The starting design was a 65-residue minibinder that laid two helices across the strands and loops of its target, an MmcQ/YjbR family DNA-binding protein from Bacteroidota.

Target: MNTEEFRDLCLSLPFVTEDTPFDETTVVYRLRDKIFACIPTDQPMMVVLKCDESLALDLRERYPSVEGAWHWNKKYWNQIFLDGSVPDELLGNLIRHAYNEVRSKLPKKQRLEIREQLPTVTEETFQ

Starting design: NIEELERQLSEAQAYYVRRKARFAELQKQNPNLAPEVVAARLKSMQKVADEIEQLKRELAEARAQ

Co-folded model of the target and the binder:
């Protein structure tokens, strides 16, 4: 998966917007006003995703391509190099996971307006 | 302020060391990495190195005041 495919997957999710809140090179993807993903366009083959704390640690242990995101809260944010070592199916699940981490914190009325099912990353996808 | 700049510099330096170690691990596991993968990793590390140099300049300016 390349950064264009990553972007397309983010934008395929309901109510997602794209903007550059910090500078021209930091492209973020939001559900409502909450960021769940980022493409730093001045760093080739790298993306940033929000992640549950325990899952983030597991991914970092399994994949040298996954680390705590620099300049983000490393507790909840991974950076991922798109070097082929993280499978495309897992990347797609991690995008949906990031989206649902943000969705789960929205007020109930807003959560009900969003019809996207919570995708979960299963234990088998980490083995 | 000086204390915040010192903290940021220490964090950037530690991050650079970790980035380098993770890249070395990837290279050990994949001795024939594609050139574009190698270039992407080097560019990411160079960006951190540039930020370290910028923080050093800002710290020197703050200490001179």
């Amino acid at each position: 998966m390349n950064t264009e495919e990553f972007r397309d997957l983010c934008l395929s999710l309901p109510f997602v917007t794209e903007d550059t809140p910090f500078d021209e090179t930091t492209v973020v993807y939001r559900l409502r006003d909450k960021i769940f993903a980022c493409i730093p366009t001045d760093q080739p083959m790298m993306v940033v995703l929000k992640c549950d704390e325990s899952l983030a640690l597991d991914l970092r242990e399994r994949y040298p391509s996954v680390e705590g995101a620099w300049h983000w809260n490393k507790k909840y944010w991974n950076q991922i190099f798109l070097d082929g070592s993280v499978p495309d199916e897992l990347l797609g699940n991690l995008i949906r996971h990031a989206y649902n981490e943000v969705r789960s914190k929205l007020p109930k009325k807003q959560r009900l307006e969003i019809r996207e099912q919570l995708p979960t990353v299963t234990e088998e996808t980490f083995q | 302020n000086i204390e915040e700049l010192e903290r940021q510099l220490s964090e950037a330096q530690a991050y650079y060391v970790r980035r380098k170690a993770r890249f070395a691990e990837l290279q050990k596991q994949n001795p024939n990495l594609a050139p574009e993968v190698v270039a992407a990793r080097l560019k990411s590390m160079q960006k951190v190195a540039d930020e370290i140099e910028q923080l050093k300049r800002e710290l020197a300016e703050a200490r001179a005041q």

Binding was never measured; all structures and outcomes here were computationally predicted.

On binder helix 1, Tyr15 lay against target Trp70, Arg19 paired with target Glu67, and Arg22 hydrogen-bonded to the backbone around target Pro64. Helix 2 ran from target Met45, past Phe81, to His71. Each mutant was built on and compared with the working design, the best so far.

R41P with K43R, on helix 2, made the modelled interaction far weaker. Arg41 had rested on target Phe81 and formed a salt bridge with target Asp83, while Lys43 touched target Pro44. The mutant could not be placed reliably. Proline removes the charge and tends to break helices, making it the likelier cause.

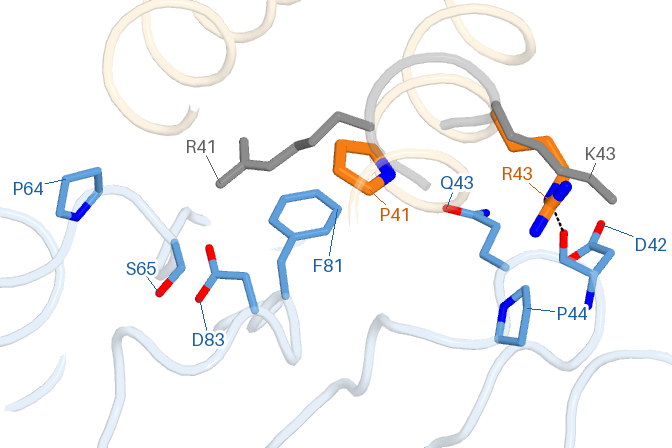
R41P and K43R near target Pro44, Phe81 and Asp83, with old side chains gray, new ones orange and target residues blue. Here and below, any dashes link polar atoms that lie close in one sampled model; the text follows the consensus of the predictions, so the two can differ.

Y15H with R19Q, on helix 1, strengthened the modelled interaction, and both were kept. His15 stayed on target Trp70 but lost tyrosine's hydrogen bond to target Gln79. Gln19 gave up the salt bridge to target Glu67 and the packing on target Phe81. These losses do not explain the gain.

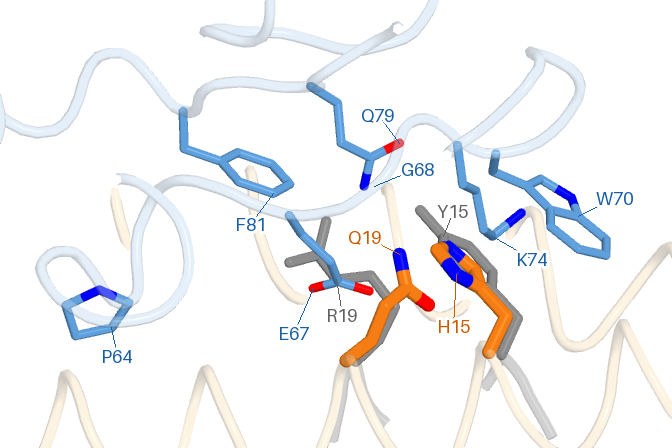
Y15H and R19Q beside target Glu67, Trp70, Gln79 and Phe81.

With A12F and A40W, one on each helix, the modelled interaction became much weaker. Ala12 had fitted against target Trp70, and Ala40 against target Pro44 and Met45. No dependable arrangement emerged, suggesting that at least one site lacked room for an aromatic ring.

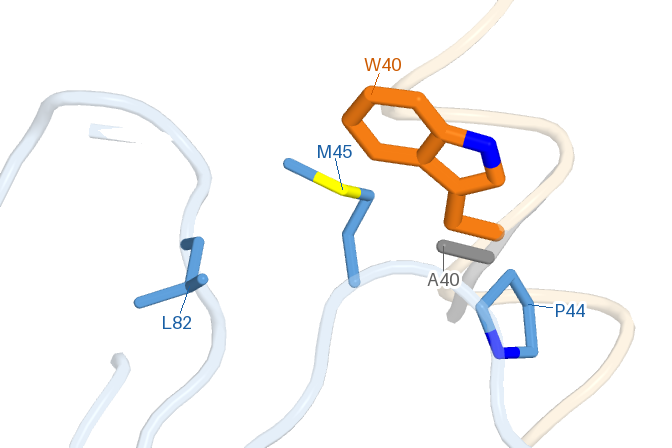
A40W beside target Pro44, Met45 and Leu82.

H15V with R22V weakened the modelled interaction. Val15 still touched target Trp70, but Val22 could not replace arginine's hydrogen bonds to the backbone of target Arg60, Tyr63, Pro64 and Val66. Exposed backbone carbonyls suit a long hydrogen-bond donor, and valine is also a poor helix former, so either substitution may have contributed.

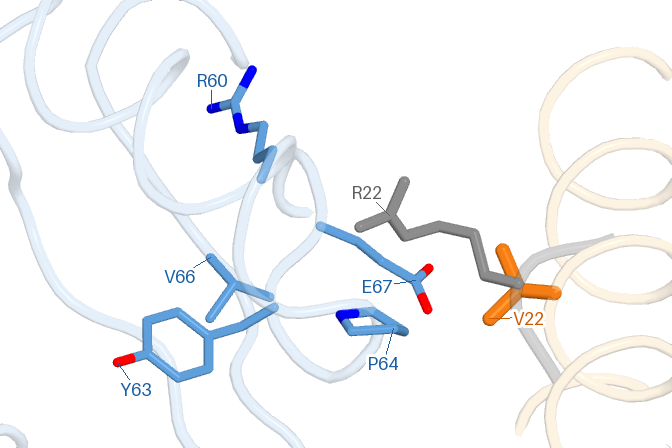
R22V beside target Arg60, Tyr63, Pro64 and Val66.

A40L and E51T, on helix 2, gave a far weaker modelled interaction. Glu51 had hydrogen-bonded to target Trp70 and His71, and the mutant had no trustworthy placement. A second failure with a larger residue 40 suggested crowding at target Pro44 and Met45, although shortening residue 51 could also have mattered.

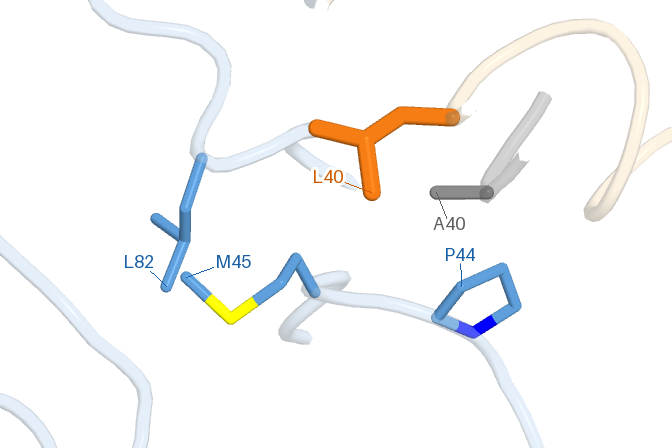
A40L next to target Pro44, Met45 and Leu82.

R41E with K43L also weakened the modelled interaction greatly. The binder's position became uncertain, so new contacts could not be assigned. Glutamate put a negative charge where arginine had paired with target Asp83, making repulsion plausible, though the effect of Leu43 was not separated.

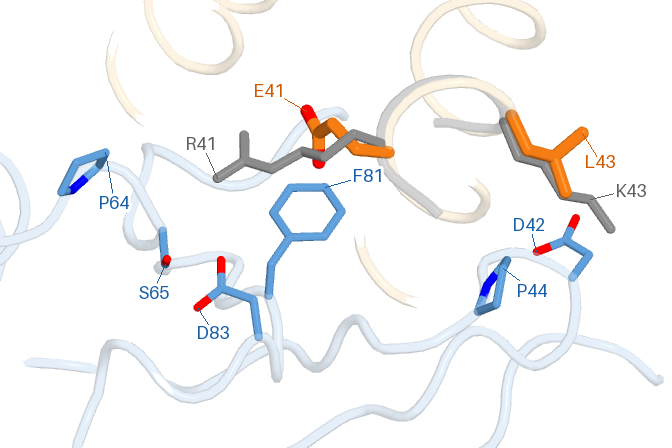
R41E and K43L, laid onto the earlier design's pose, near target Pro44, Phe81 and Asp83.

Combining R22V and Q29F on helix 1 left the modelled interaction weaker. Val22 touched target Pro64 but again lacked the backbone hydrogen bonds. Gln29 had only grazed that proline, and Phe29 found no lasting partner, so it apparently offered no compensation.

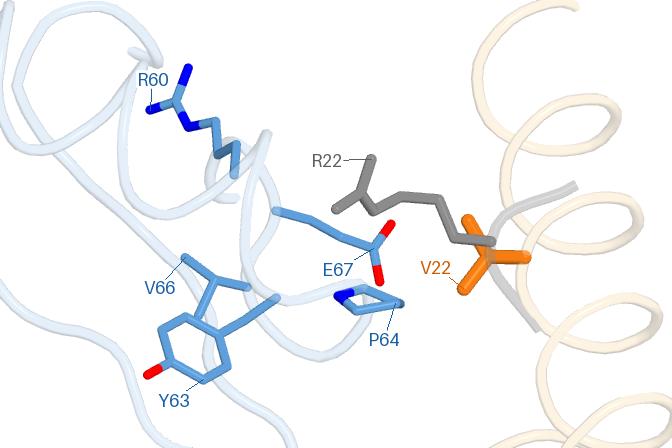
R22V near target Tyr63, Pro64, Val66 and Glu67.

S44Y, in the middle of helix 2, made the modelled interaction stronger and entered the working design. Serine had hydrogen-bonded to target Gln43 and touched target Phe81. Tyrosine spread across target Gln43, Met46 and Phe81 and hydrogen-bonded to target Gln79. Its ring probably covered nonpolar surface that serine left open, while its hydroxyl still found a polar partner. Binder Arg18 and Gln19 also gained polar contacts with target Glu67.

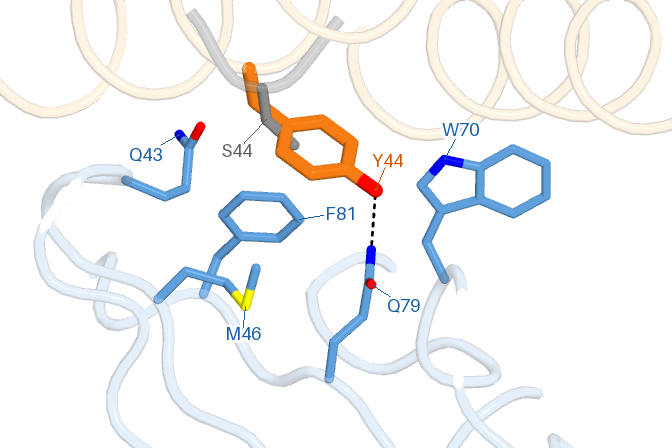
S44Y among target Gln43, Met46, Gln79 and Phe81.

K43H with V48I strengthened the modelled interaction further, and both helix 2 substitutions were carried forward. His43 retained lysine's contact with target Pro44, adding packing on target Gln43 and a hydrogen bond to the backbone of target Asp42. Ile48, one carbon larger than valine, reached target Trp70, which Val48 no longer touched steadily. Either or both could have supplied the gain.

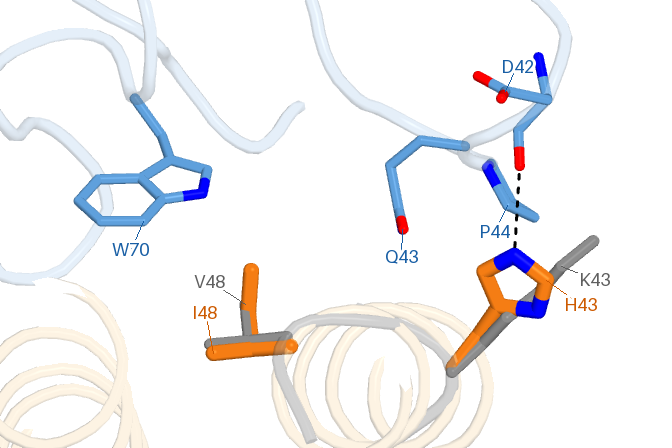
K43H and V48I with target Asp42, Gln43, Pro44 and Trp70.

R22K left the modelled interaction essentially unchanged and was not adopted. Lysine kept the salt bridge to target Glu67 and the hydrogen bond to the backbone of target Pro64, but lost arginine's other backbone bonds. The wider network therefore seemed dispensable when a positively charged donor remained.

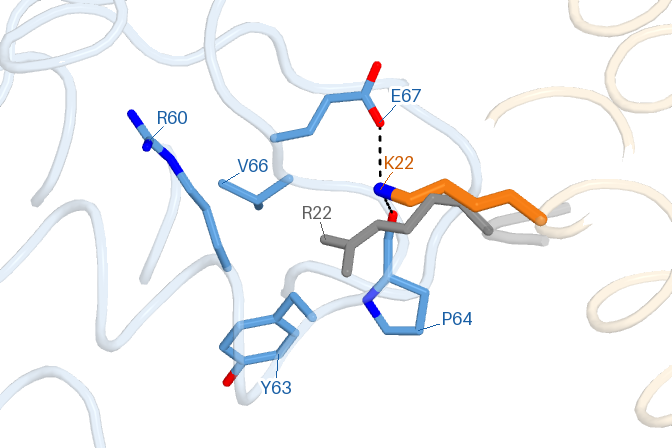
R22K beside target Arg60, Pro64 and Glu67.

F23L, on helix 1, made no appreciable difference to the modelled interaction, so Phe23 stayed. Neither side chain had a persistent target contact. Neighbouring Arg22 lost several hydrogen bonds to the target backbone, again without evident cost.

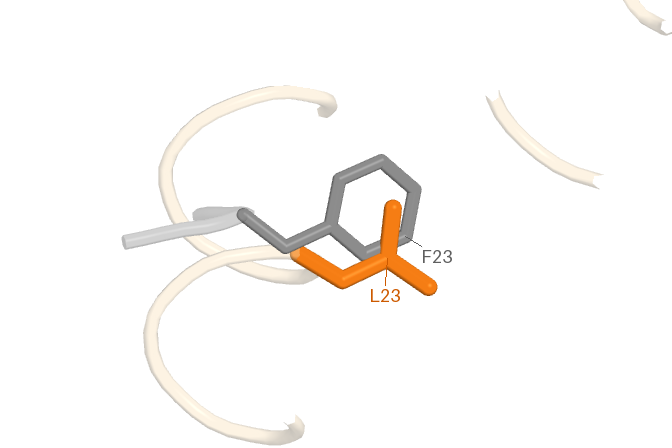
F23L, with no target residue close enough to be drawn.

H15E with R22K produced a stronger modelled interaction and became the working design. Glu15, like histidine, lay on target Trp70, while Lys22 held target Pro64 and Glu67. Since R22K alone had been neutral, the gain pointed to Glu15, at least alongside Lys22. Its closeness to target Glu67 would ordinarily be unfavourable. However, binder Arg41 gained a salt bridge to that glutamate and binder Tyr44 reached target Trp70, so the benefit may have been indirect.

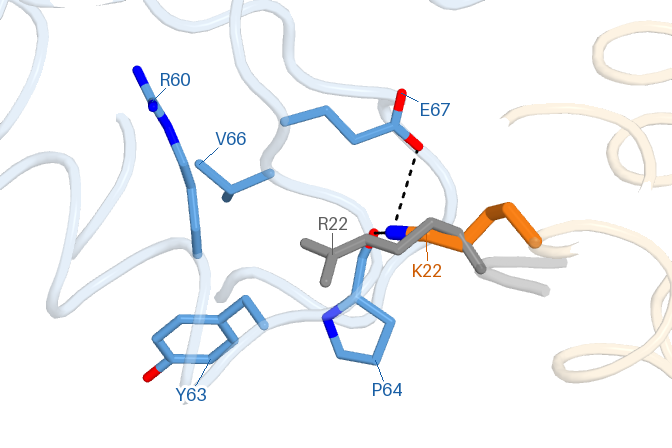
R22K near target Pro64, Val66 and Glu67.

After R18Y, on helix 1, the modelled interaction was about the same, and the substitution was dropped. Arg18 had sat near the like charge of target Lys74, whereas tyrosine leaned on target Glu67. Relieving that apparent repulsion seemed to matter little.

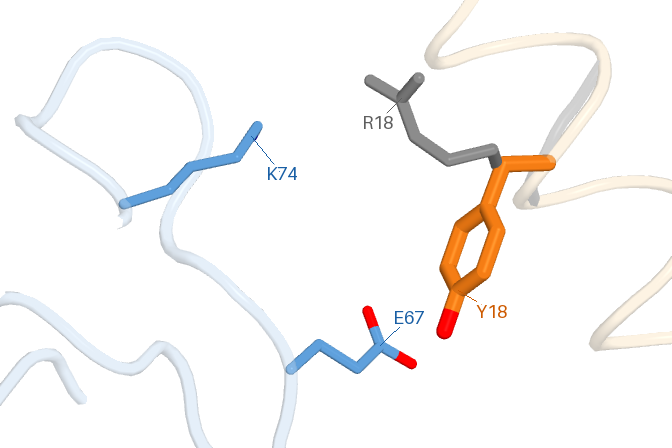
R18Y with target Glu67 and Lys74.

E36S, early in helix 2, likewise left the modelled interaction level, and Glu36 remained. Glutamate had rested against target Met45, which the shorter serine only brushed, suggesting that this peripheral contact contributed little.

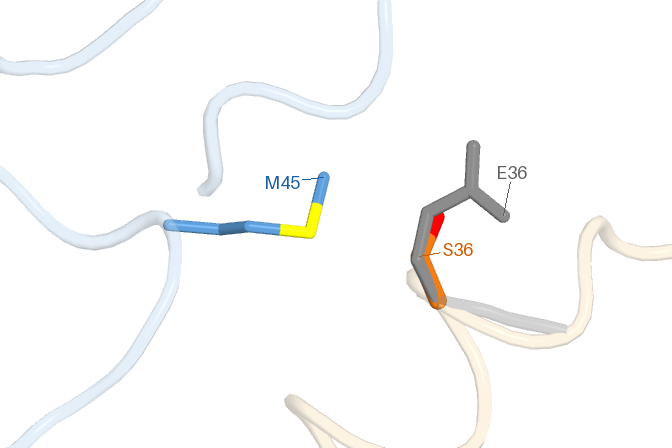
E36S beside target Met45.

E15Y with K22M made the modelled interaction much weaker. Tyr15 kept contact with target Trp70 and hydrogen-bonded to target Gln79, but binder Tyr44 and Ile48 both left the tryptophan. Uncharged Met22 touched target Glu67 without lysine's salt bridge or backbone hydrogen bond. Both sets of losses may have counted.

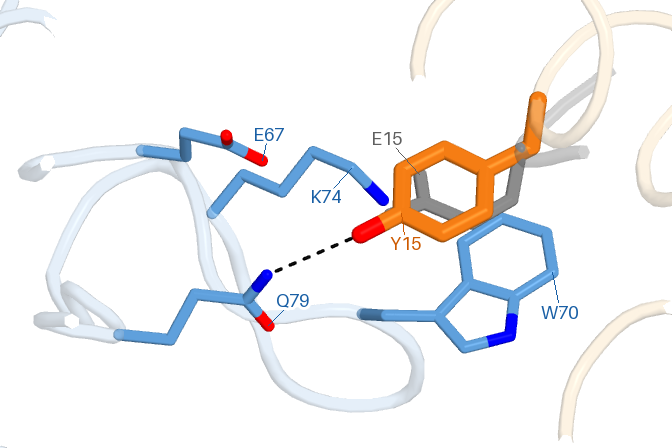
E15Y among target Glu67, Trp70, Lys74 and Gln79.

With E15K and E51M, the modelled interaction weakened sharply. Both new side chains still touched target Trp70, but Met51 lost the hydrogen bond to target His71, and binder Arg41 switched from target Glu67 back to target Asp83. Charge reversal at position 15, the missing bond, or both could have been responsible.

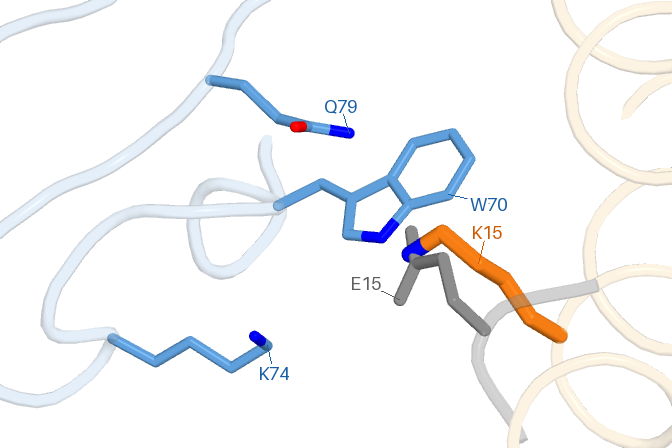
E15K near target Trp70, Lys74 and Gln79.

E15Y with K22R resulted in a far weaker modelled interaction. Yet Tyr15 added contacts with target Gly68, Lys74 and Gln79, and Arg22 recovered a broad backbone network. Meanwhile, binder Gln19 and Arg41 lost their polar bonds to target Glu67. Because arginine and lysine had earlier been interchangeable at position 22, replacing Glu15 was the likelier cause. Extra contacts did not guarantee a better prediction.

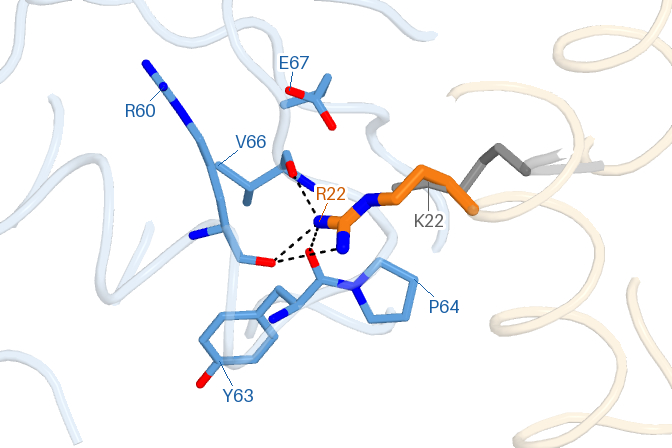
K22R beside target Arg60, Tyr63, Val66 and Glu67.

The best design overall carried Y15E, R19Q, R22K, K43H, S44Y and V48I, and its modelled interaction was far stronger than that of the start, with a confidently predicted interface.

Final design: NIEELERQLSEAQAEYVRQKAKFAELQKQNPNLAPEVVAARLHYMQKIADEIEQLKRELAEARAQ

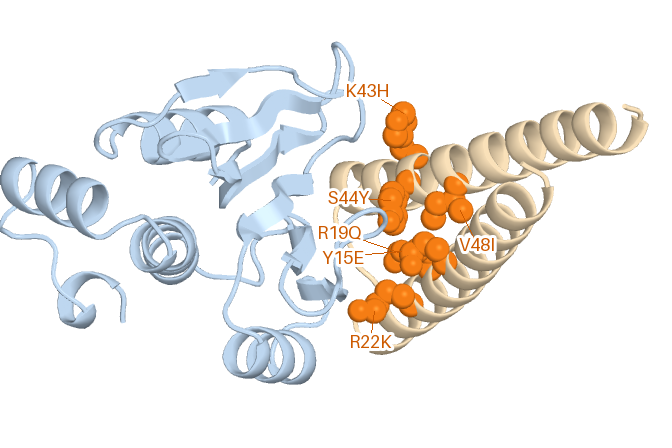
The final complex, with the target pale blue, the binder pale orange and side chains that differ from the start as orange spheres.

On binder helix 2, the predictions favoured tyrosine at position 44, covering target Met46, Trp70 and Phe81 and bonding to target Gln79. They also favoured His43 and Ile48 as a pair, one a donor to the backbone of target Asp42 and the other a nonpolar partner for target Trp70. A small Ala40, a positive Arg41 and a hydrogen-bonding Glu51 appeared worth preserving, although each was changed only in double mutants. On helix 1, the predictions favoured glutamate at 15 against target Trp70, with Gln19 and a long positive side chain at 22 engaging target Glu67 and, for the latter, the nearby backbone.

Binder positions 18, 23 and 36 tolerated the substitutions tried. With the caution that paired substitutions share responsibility, the predictions argued against bulk at 40, proline or a negative charge at 41, nonpolar residues at 22, threonine or methionine at 51, and tyrosine or lysine in place of Glu15.